# Reading the interface between a minibinder and a DUF2732 family protein

The target, a DUF2732 family protein from Enterobacterales: MRNSELARATLADEALAELLTRARMEERKNQHLSVSMRLTSLTIHAQRKGMSVSEVLELFRKESERFEHSAQELI

The starting binder, 93 residues long: PIKTKEEKRRELLPLQLNIAKAFRNLLIWLANAGGLKPEPFLKDLEKSVKKNLKKADASDDPEQALMDFARDMVKDLYKILEALEKEVKKKNQ

Co-folded model of the target and the binder:
Amino acid sequence: MRNSELARATLADEALAELLTRARMEERKNQHLSVSMRLTSLTIHAQRKGMSVSEVLELFRKESERFEHSAQELI
Amino acid sequence: PIKTKEEKRRELLPLQLNIAKAFRNLLIWLANAGGLKPEPFLKDLEKSVKKNLKKADASDDPEQALMDFARDMVKDLYKILEALEKEVKKKNQ
Repeated sequence: MRNSELARATLADEALAELLTRARMEERKNQHLSVSMRLTSLTIHAQRKGMSVSEVLELFRKESERFEHSAQELI
Repeated sequence: PIKTKEEKRRELLPLQLNIAKAFRNLLIWLANAGGLKPEPFLKDLEKSVKKNLKKADASDDPEQALMDFARDMVKDLYKILEALEKEVKKKNQ
């Protein structure tokens, strides 16, 4: 009886963990899609503004730092 | 339904290639604007894409590998842009 209730509670916890995992995966997929569109947008912006290679270098240095922060998973 | 690692990688590959395509277009535009042929820089980009896709395919965490790919591609592009800037400066002197 108690083992059956514990098994059901454990299965409910596993289902919740799976849902949270799916939500995290969708957020990371959305972040990567956003990165792709952001980089395309940055390219178009650079072309429209006539940015120098040095200005583009600084822009992409900042993007590299942004991704370094994301990869570290700060609390 | 839970996807396999291979199914997830197949779904994410187009996003990775879109990043590479955007960088290719940027390099073509910048090289031409600087009076340089883009082909040497595009070859360097191709090497970076192959290397970083290989790393992503080897990973046990497809979602983190996707973010690492984006980070590594931006770092490699920065190095290619540095080489491009040097060649533009040499041509203008």

The site ran from target R28 to E68, across two helical stretches joined by a loop at G50, M51 and S52. It mixed nonpolar residues, such as L39, V53, V56, F60 and F67, with polar and charged ones, such as H32, T43 and R61.

All structures and binding effects here are a computer model's plausible estimates, not measurements. Each trial mutated the best design so far, initially the starting binder, which could not be placed reliably on the target.

## Trial 1: Position 71

The mutation was R to S at position 71, in the binder's third helix, where the arginine's contacts were unknown. Benchmarked against the starting design, the variant ranked about equally for predicted binding. Its placement also remained uncertain, so no contacts could explain the result, and R71 stayed.

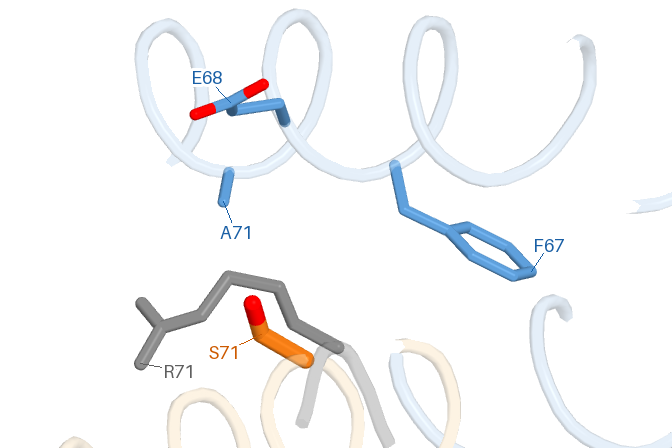
R to S at binder position 71, with the old side chain gray, the new one orange, and target F67, E68 and A71 blue. In every panel, a dashed line is a polar contact in that particular model; some don't hold up in repeat predictions, and the text doesn't count them.

## Trial 2: Positions 23, 26 and 74

This trial combined F to I at position 23, L to F at position 26 and V to L at position 74, all without known partners beforehand. The variant's modelled binding was about as strong as the starting design's. Binder I23 met target L39, F26 met target L42, T43 and V56, and L74 met target V35, F60 and F67. These plausible nonpolar contacts brought no clear advantage, and the mutations were dropped.

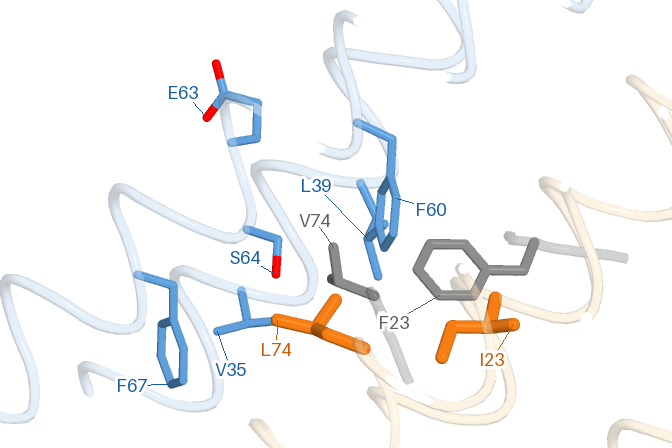
V to L at binder position 74 and F to I at 23, with target V35, L39, F60 and F67.

## Trial 3: Position 81

L to K at position 81 put a charge in place of a leucine whose contacts were unresolved. The mutation impaired predicted binding and was discarded. The variant had no dependable placement either, so the loss of a useful nonpolar surface was only a possible explanation.

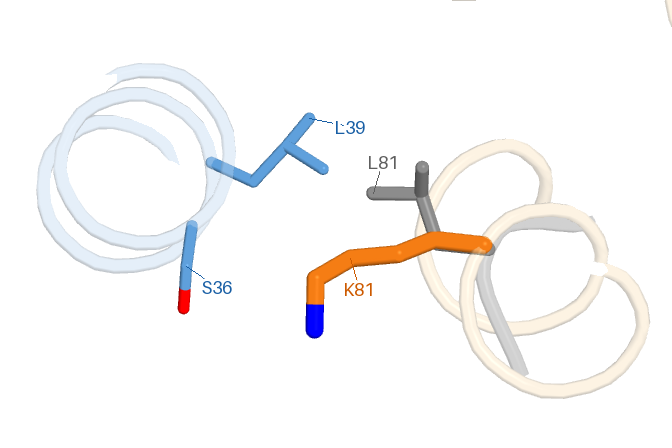
L to K at binder position 81 near target S36 and L39, with the old binder overlaid on the new pose.

## Trial 4: Positions 63, 78 and 81

E to F at position 63, Y to Q at position 78 and L to R at position 81 changed third-helix residues with no established partners. Their joint effect on computed binding was detrimental, and the starting design remained. No reliable contacts emerged. A positive charge at 81 was again a suspect, although the other mutations could have contributed.

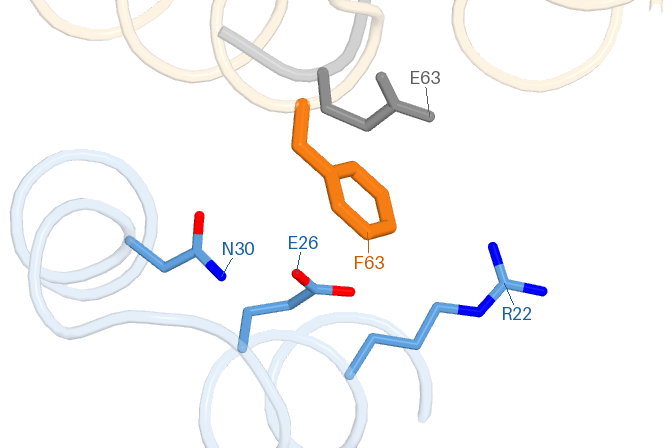
E to F at binder position 63 near target R22, E26 and N30, with the old binder overlaid on the new pose.

## Trial 5: Position 85

E to H at position 85 replaced a glutamate late in the third helix, its contacts likewise unknown. Compared with the starting design, the variant ranked far higher for predicted binding and became the best design so far.

The binder now had a defined placement, with H85 against target V53, S54 and L57. Glutamate is costly to shield from water, whereas histidine is often neutral and has a flat ring, which probably suited this largely nonpolar patch better.

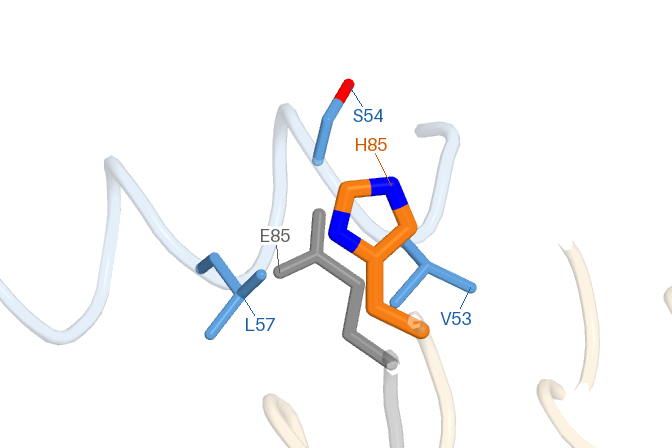
E to H at binder position 85, with target V53, S54 and L57.

## Trial 6: Position 30

L to E at position 30 changed a first-helix leucine that rested on target V53 and V56. In this variant, expected binding was far weaker than in the best design so far. The complex lost its defined arrangement, plausibly because the two valines offered nothing to compensate for burying a charge. Binder L30 was retained.

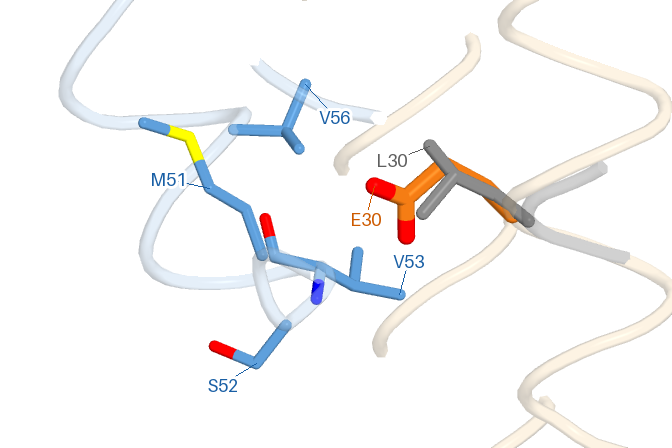
L to E at binder position 30, overlaid on the earlier pose, with target M51, S52, V53 and V56.

## Trial 7: Position 71

R to I at position 71 replaced an arginine that lay against target F67. The mutation sharply impaired predicted binding and was not kept.

Binder I71 still touched target F67, but binder V74 shifted from target E63 to F67, and binder L81 lost target F60. The branched isoleucine may have disturbed packing along the helix. Serine had made little difference here, but in a binder with no settled interface to disturb.

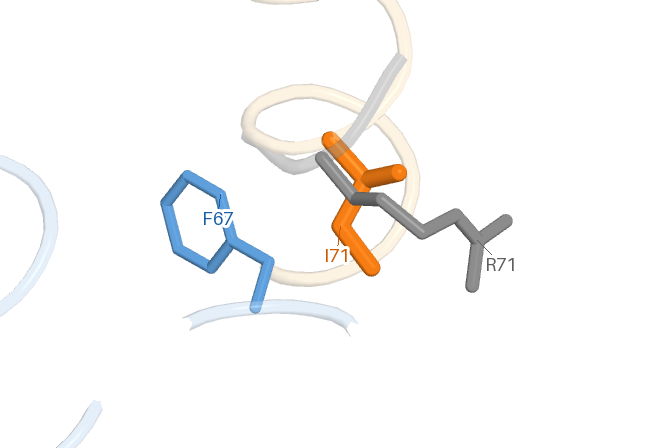
R to I at binder position 71, with target F67.

## Trial 8: Positions 22, 63 and 74

The mutations were A to L at position 22, E to K at position 63 and V to L at position 74. Binder A22 had touched target T40 and T43, binder E63 had contacted target H32 with packing and a backbone hydrogen bond, and binder V74 had met target L39, E63 and S64.

The effect on modelled binding was severely detrimental, and the set was discarded. The binder could no longer be placed reliably. Crowding at 22 or charge reversal at 63 might have been responsible, but neither was tested alone.

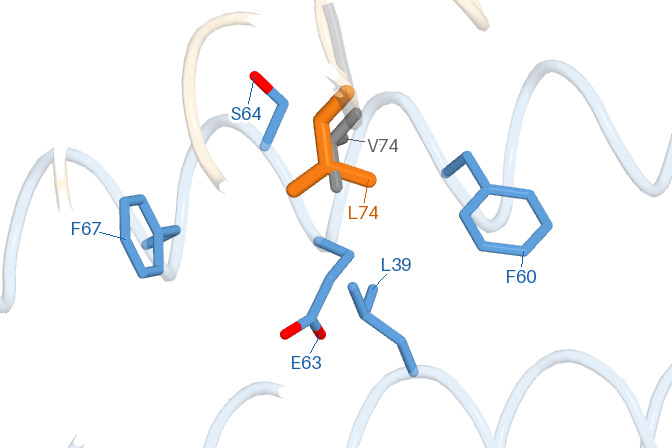
V to L at binder position 74, with target L39, F60, E63, S64 and F67.

## Trial 9: Position 78

Y to V at position 78 shrank a side chain that leaned on target L57 and R61. Against the best design so far, the variant ranked higher for predicted binding, and V78 was carried forward alongside H85.

The valine touched target F60 and R61. Binder E82 gained contact with target L57 and a salt bridge to R61, and binder L26 reached target V56, although H85 lost target L57. Removing the bulky ring probably let neighbouring side chains settle closer to the target.

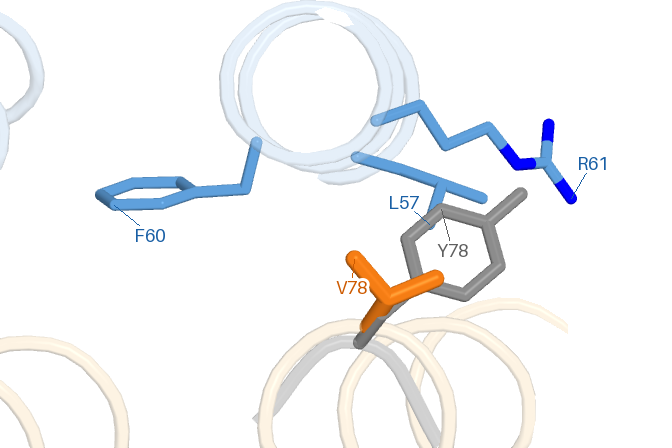
Y to V at binder position 78, with target L57, F60 and R61.

## Trial 10: Positions 23, 30 and 82

This trial joined F to I at position 23, L to Y at position 30 and E to W at position 82. Binder F23 had touched target L39, T43 and F60, while L30 had covered target V53 and V56. Binder E82 had lain against target L57 and R61, pairing with the arginine's charge.

Computed binding was much weaker than in the best design so far, and nothing was kept. No trustworthy arrangement remained. The missing salt bridge, the added bulk at 30 and 82, and the smaller side chain at 23 were all possible causes.

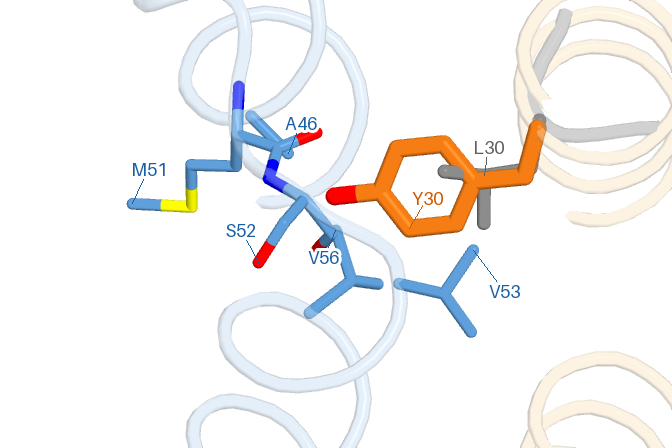
L to Y at binder position 30, overlaid on the earlier pose, with target A46, M51, V53 and V56.

## Trial 11: Position 74

V to F at position 74 enlarged a residue surrounded by target L39, E63, S64 and F67. This single mutation greatly impaired predicted binding, so V74 stayed. The variant's placement was uncertain, suggesting that a rigid aromatic ring did not fit the space, despite being nonpolar like valine.

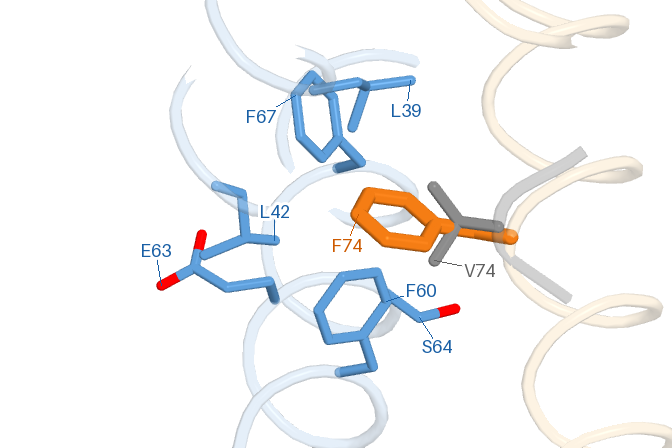
V to F at binder position 74, with target L39, L42, F60 and F67.

## Trial 12: Positions 74, 77 and 81

V to L at position 74 came with L to K at position 77 and L to S at position 81. Binder V74 had sat among target L39, E63, S64 and F67. Both leucines had touched target F60, with L81 also reaching target V56 and L57.

The effect on expected binding was strongly detrimental, and the mutations were dropped. The complex became poorly defined. Polar replacements at 77 and 81 likely stripped nonpolar cover from target F60, consistent with trials 3 and 4, though the individual effects could not be separated.

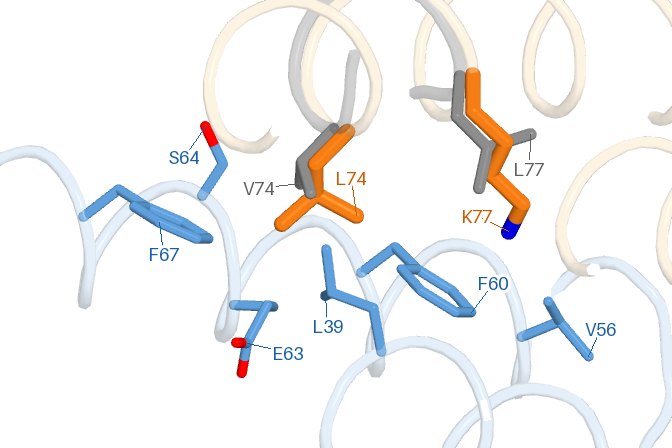
V to L at binder position 74 and L to K at 77, overlaid on the earlier pose, with target L39, V56, F60 and F67.

## Trial 13: Position 15

L to F at position 15 altered a first-helix residue that touched target H32, L33 and S36 and made a backbone hydrogen bond to S36. The variant ranked about level with the best design so far for predicted binding, and L15 stayed. The phenylalanine lost target H32 but preserved the other contacts and the hydrogen bond, which apparently sufficed.

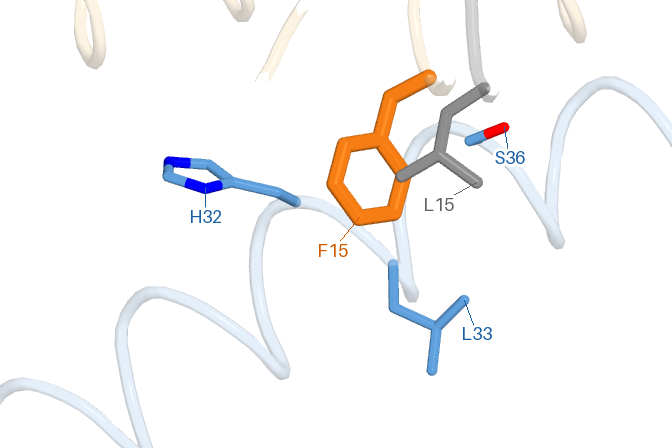
L to F at binder position 15, with target H32, L33 and S36.

## Trial 14: Position 84

L to I at position 84 reshaped a third-helix side chain resting on target V53. Modelled binding was about as strong as in the best design so far, which kept L84. Isoleucine met the same valine, suggesting that this contact was insensitive to where the side chain branched.

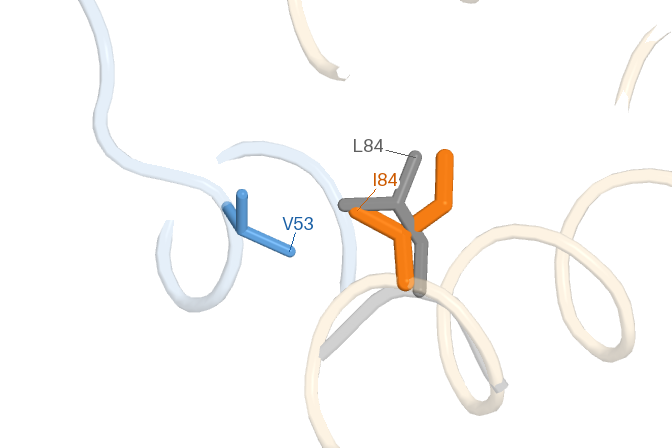
L to I at binder position 84, with target V53.

## Trial 15: Positions 34, 66 and 74

The mutations were G to N at position 34, L to F at position 66 and V to L at position 74. Binder G34 had no consistent partner, L66 had touched target H32, and V74 had met target L39, E63, S64 and F67. Together they improved predicted binding, and all three were carried forward.

Binder N34 only grazed target V53, while F66 added target V35 and L74 added target F60. Elsewhere, binder M67, R71 and H85 gained target F67, E68 and L57, respectively, and binder F23 lost target F60. Fuller nonpolar packing was a likely reason, with flexible leucine fitting at 74 where phenylalanine apparently had not. However, L74 was never tested alone and had also appeared in neutral and unfavorable combinations, so the credit belonged to the set.

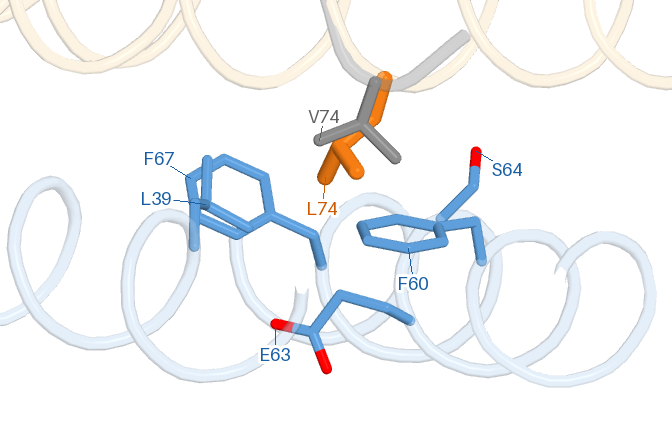
V to L at binder position 74, with target L39, F60, E63, S64 and F67.

## Trial 16: Position 29

W to M at position 29 replaced a first-helix ring spanning target A46, Q47, G50 and M51. The effect on computed binding was roughly neutral, and W29 stayed.

Methionine touched only target Q47. Meanwhile, binder H85 gained target S54, and binder K3 no longer sat near the like charge of target K29. These shifts may have offset the lost packing, or the ring may have contributed little.

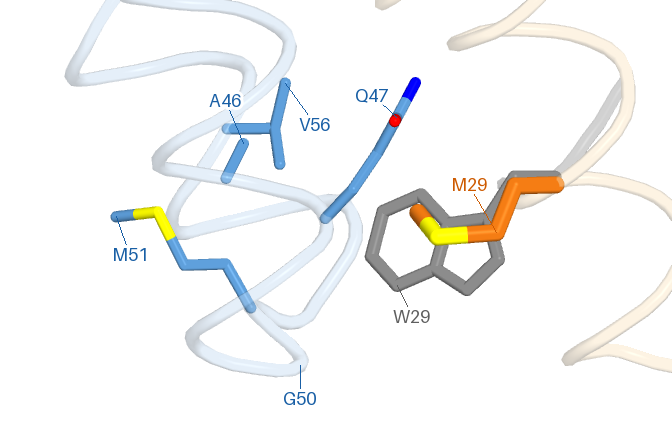
W to M at binder position 29, with target A46, Q47, G50 and M51.

## What this target wants from a binder

The best design overall came from trial 15 and ranked far above the start for predicted binding. It carried N34, F66, L74, V78 and H85.

Its sequence: PIKTKEEKRRELLPLQLNIAKAFRNLLIWLANANGLKPEPFLKDLEKSVKKNLKKADASDDPEQAFMDFARDMLKDLVKILEALHKEVKKKNQ

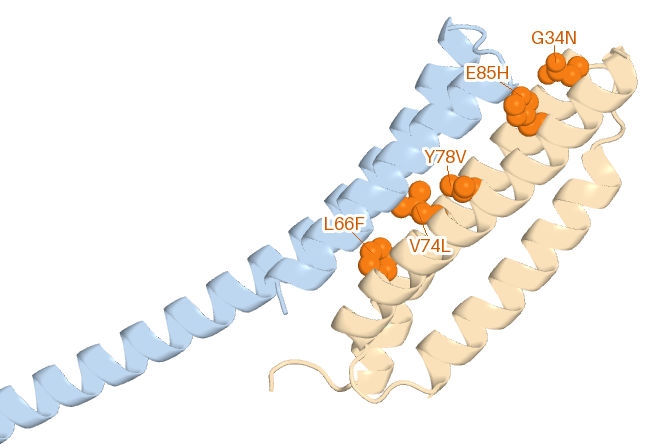
The final complex, with the target pale blue, the binder pale orange and side chains that differ from the start as orange spheres.

The predictions favor a largely nonpolar face built from the binder's first and third helices. Binder L26, L74, L77, V78 and L81 surrounded target F60, while binder I19, F23 and L74 covered target L39. Binder L30, L84 and H85 gathered around target V53, where histidine at 85 was much preferred to glutamate. Toward the other end, binder F66 lay against target H32 and V35. Binder E63 and E82 formed salt bridges with target R28 and R61, respectively, although neither was tested in isolation.

Size mattered as well as polarity. On the binder, the predictions favor valine over tyrosine at 78, valine or leucine at 74, and arginine over isoleucine at 71, while tolerating the nonpolar swaps tried at 15, 29 and 84. They argue against an aromatic ring at 74 and against replacing the leucines at 30 and 81 with charged side chains.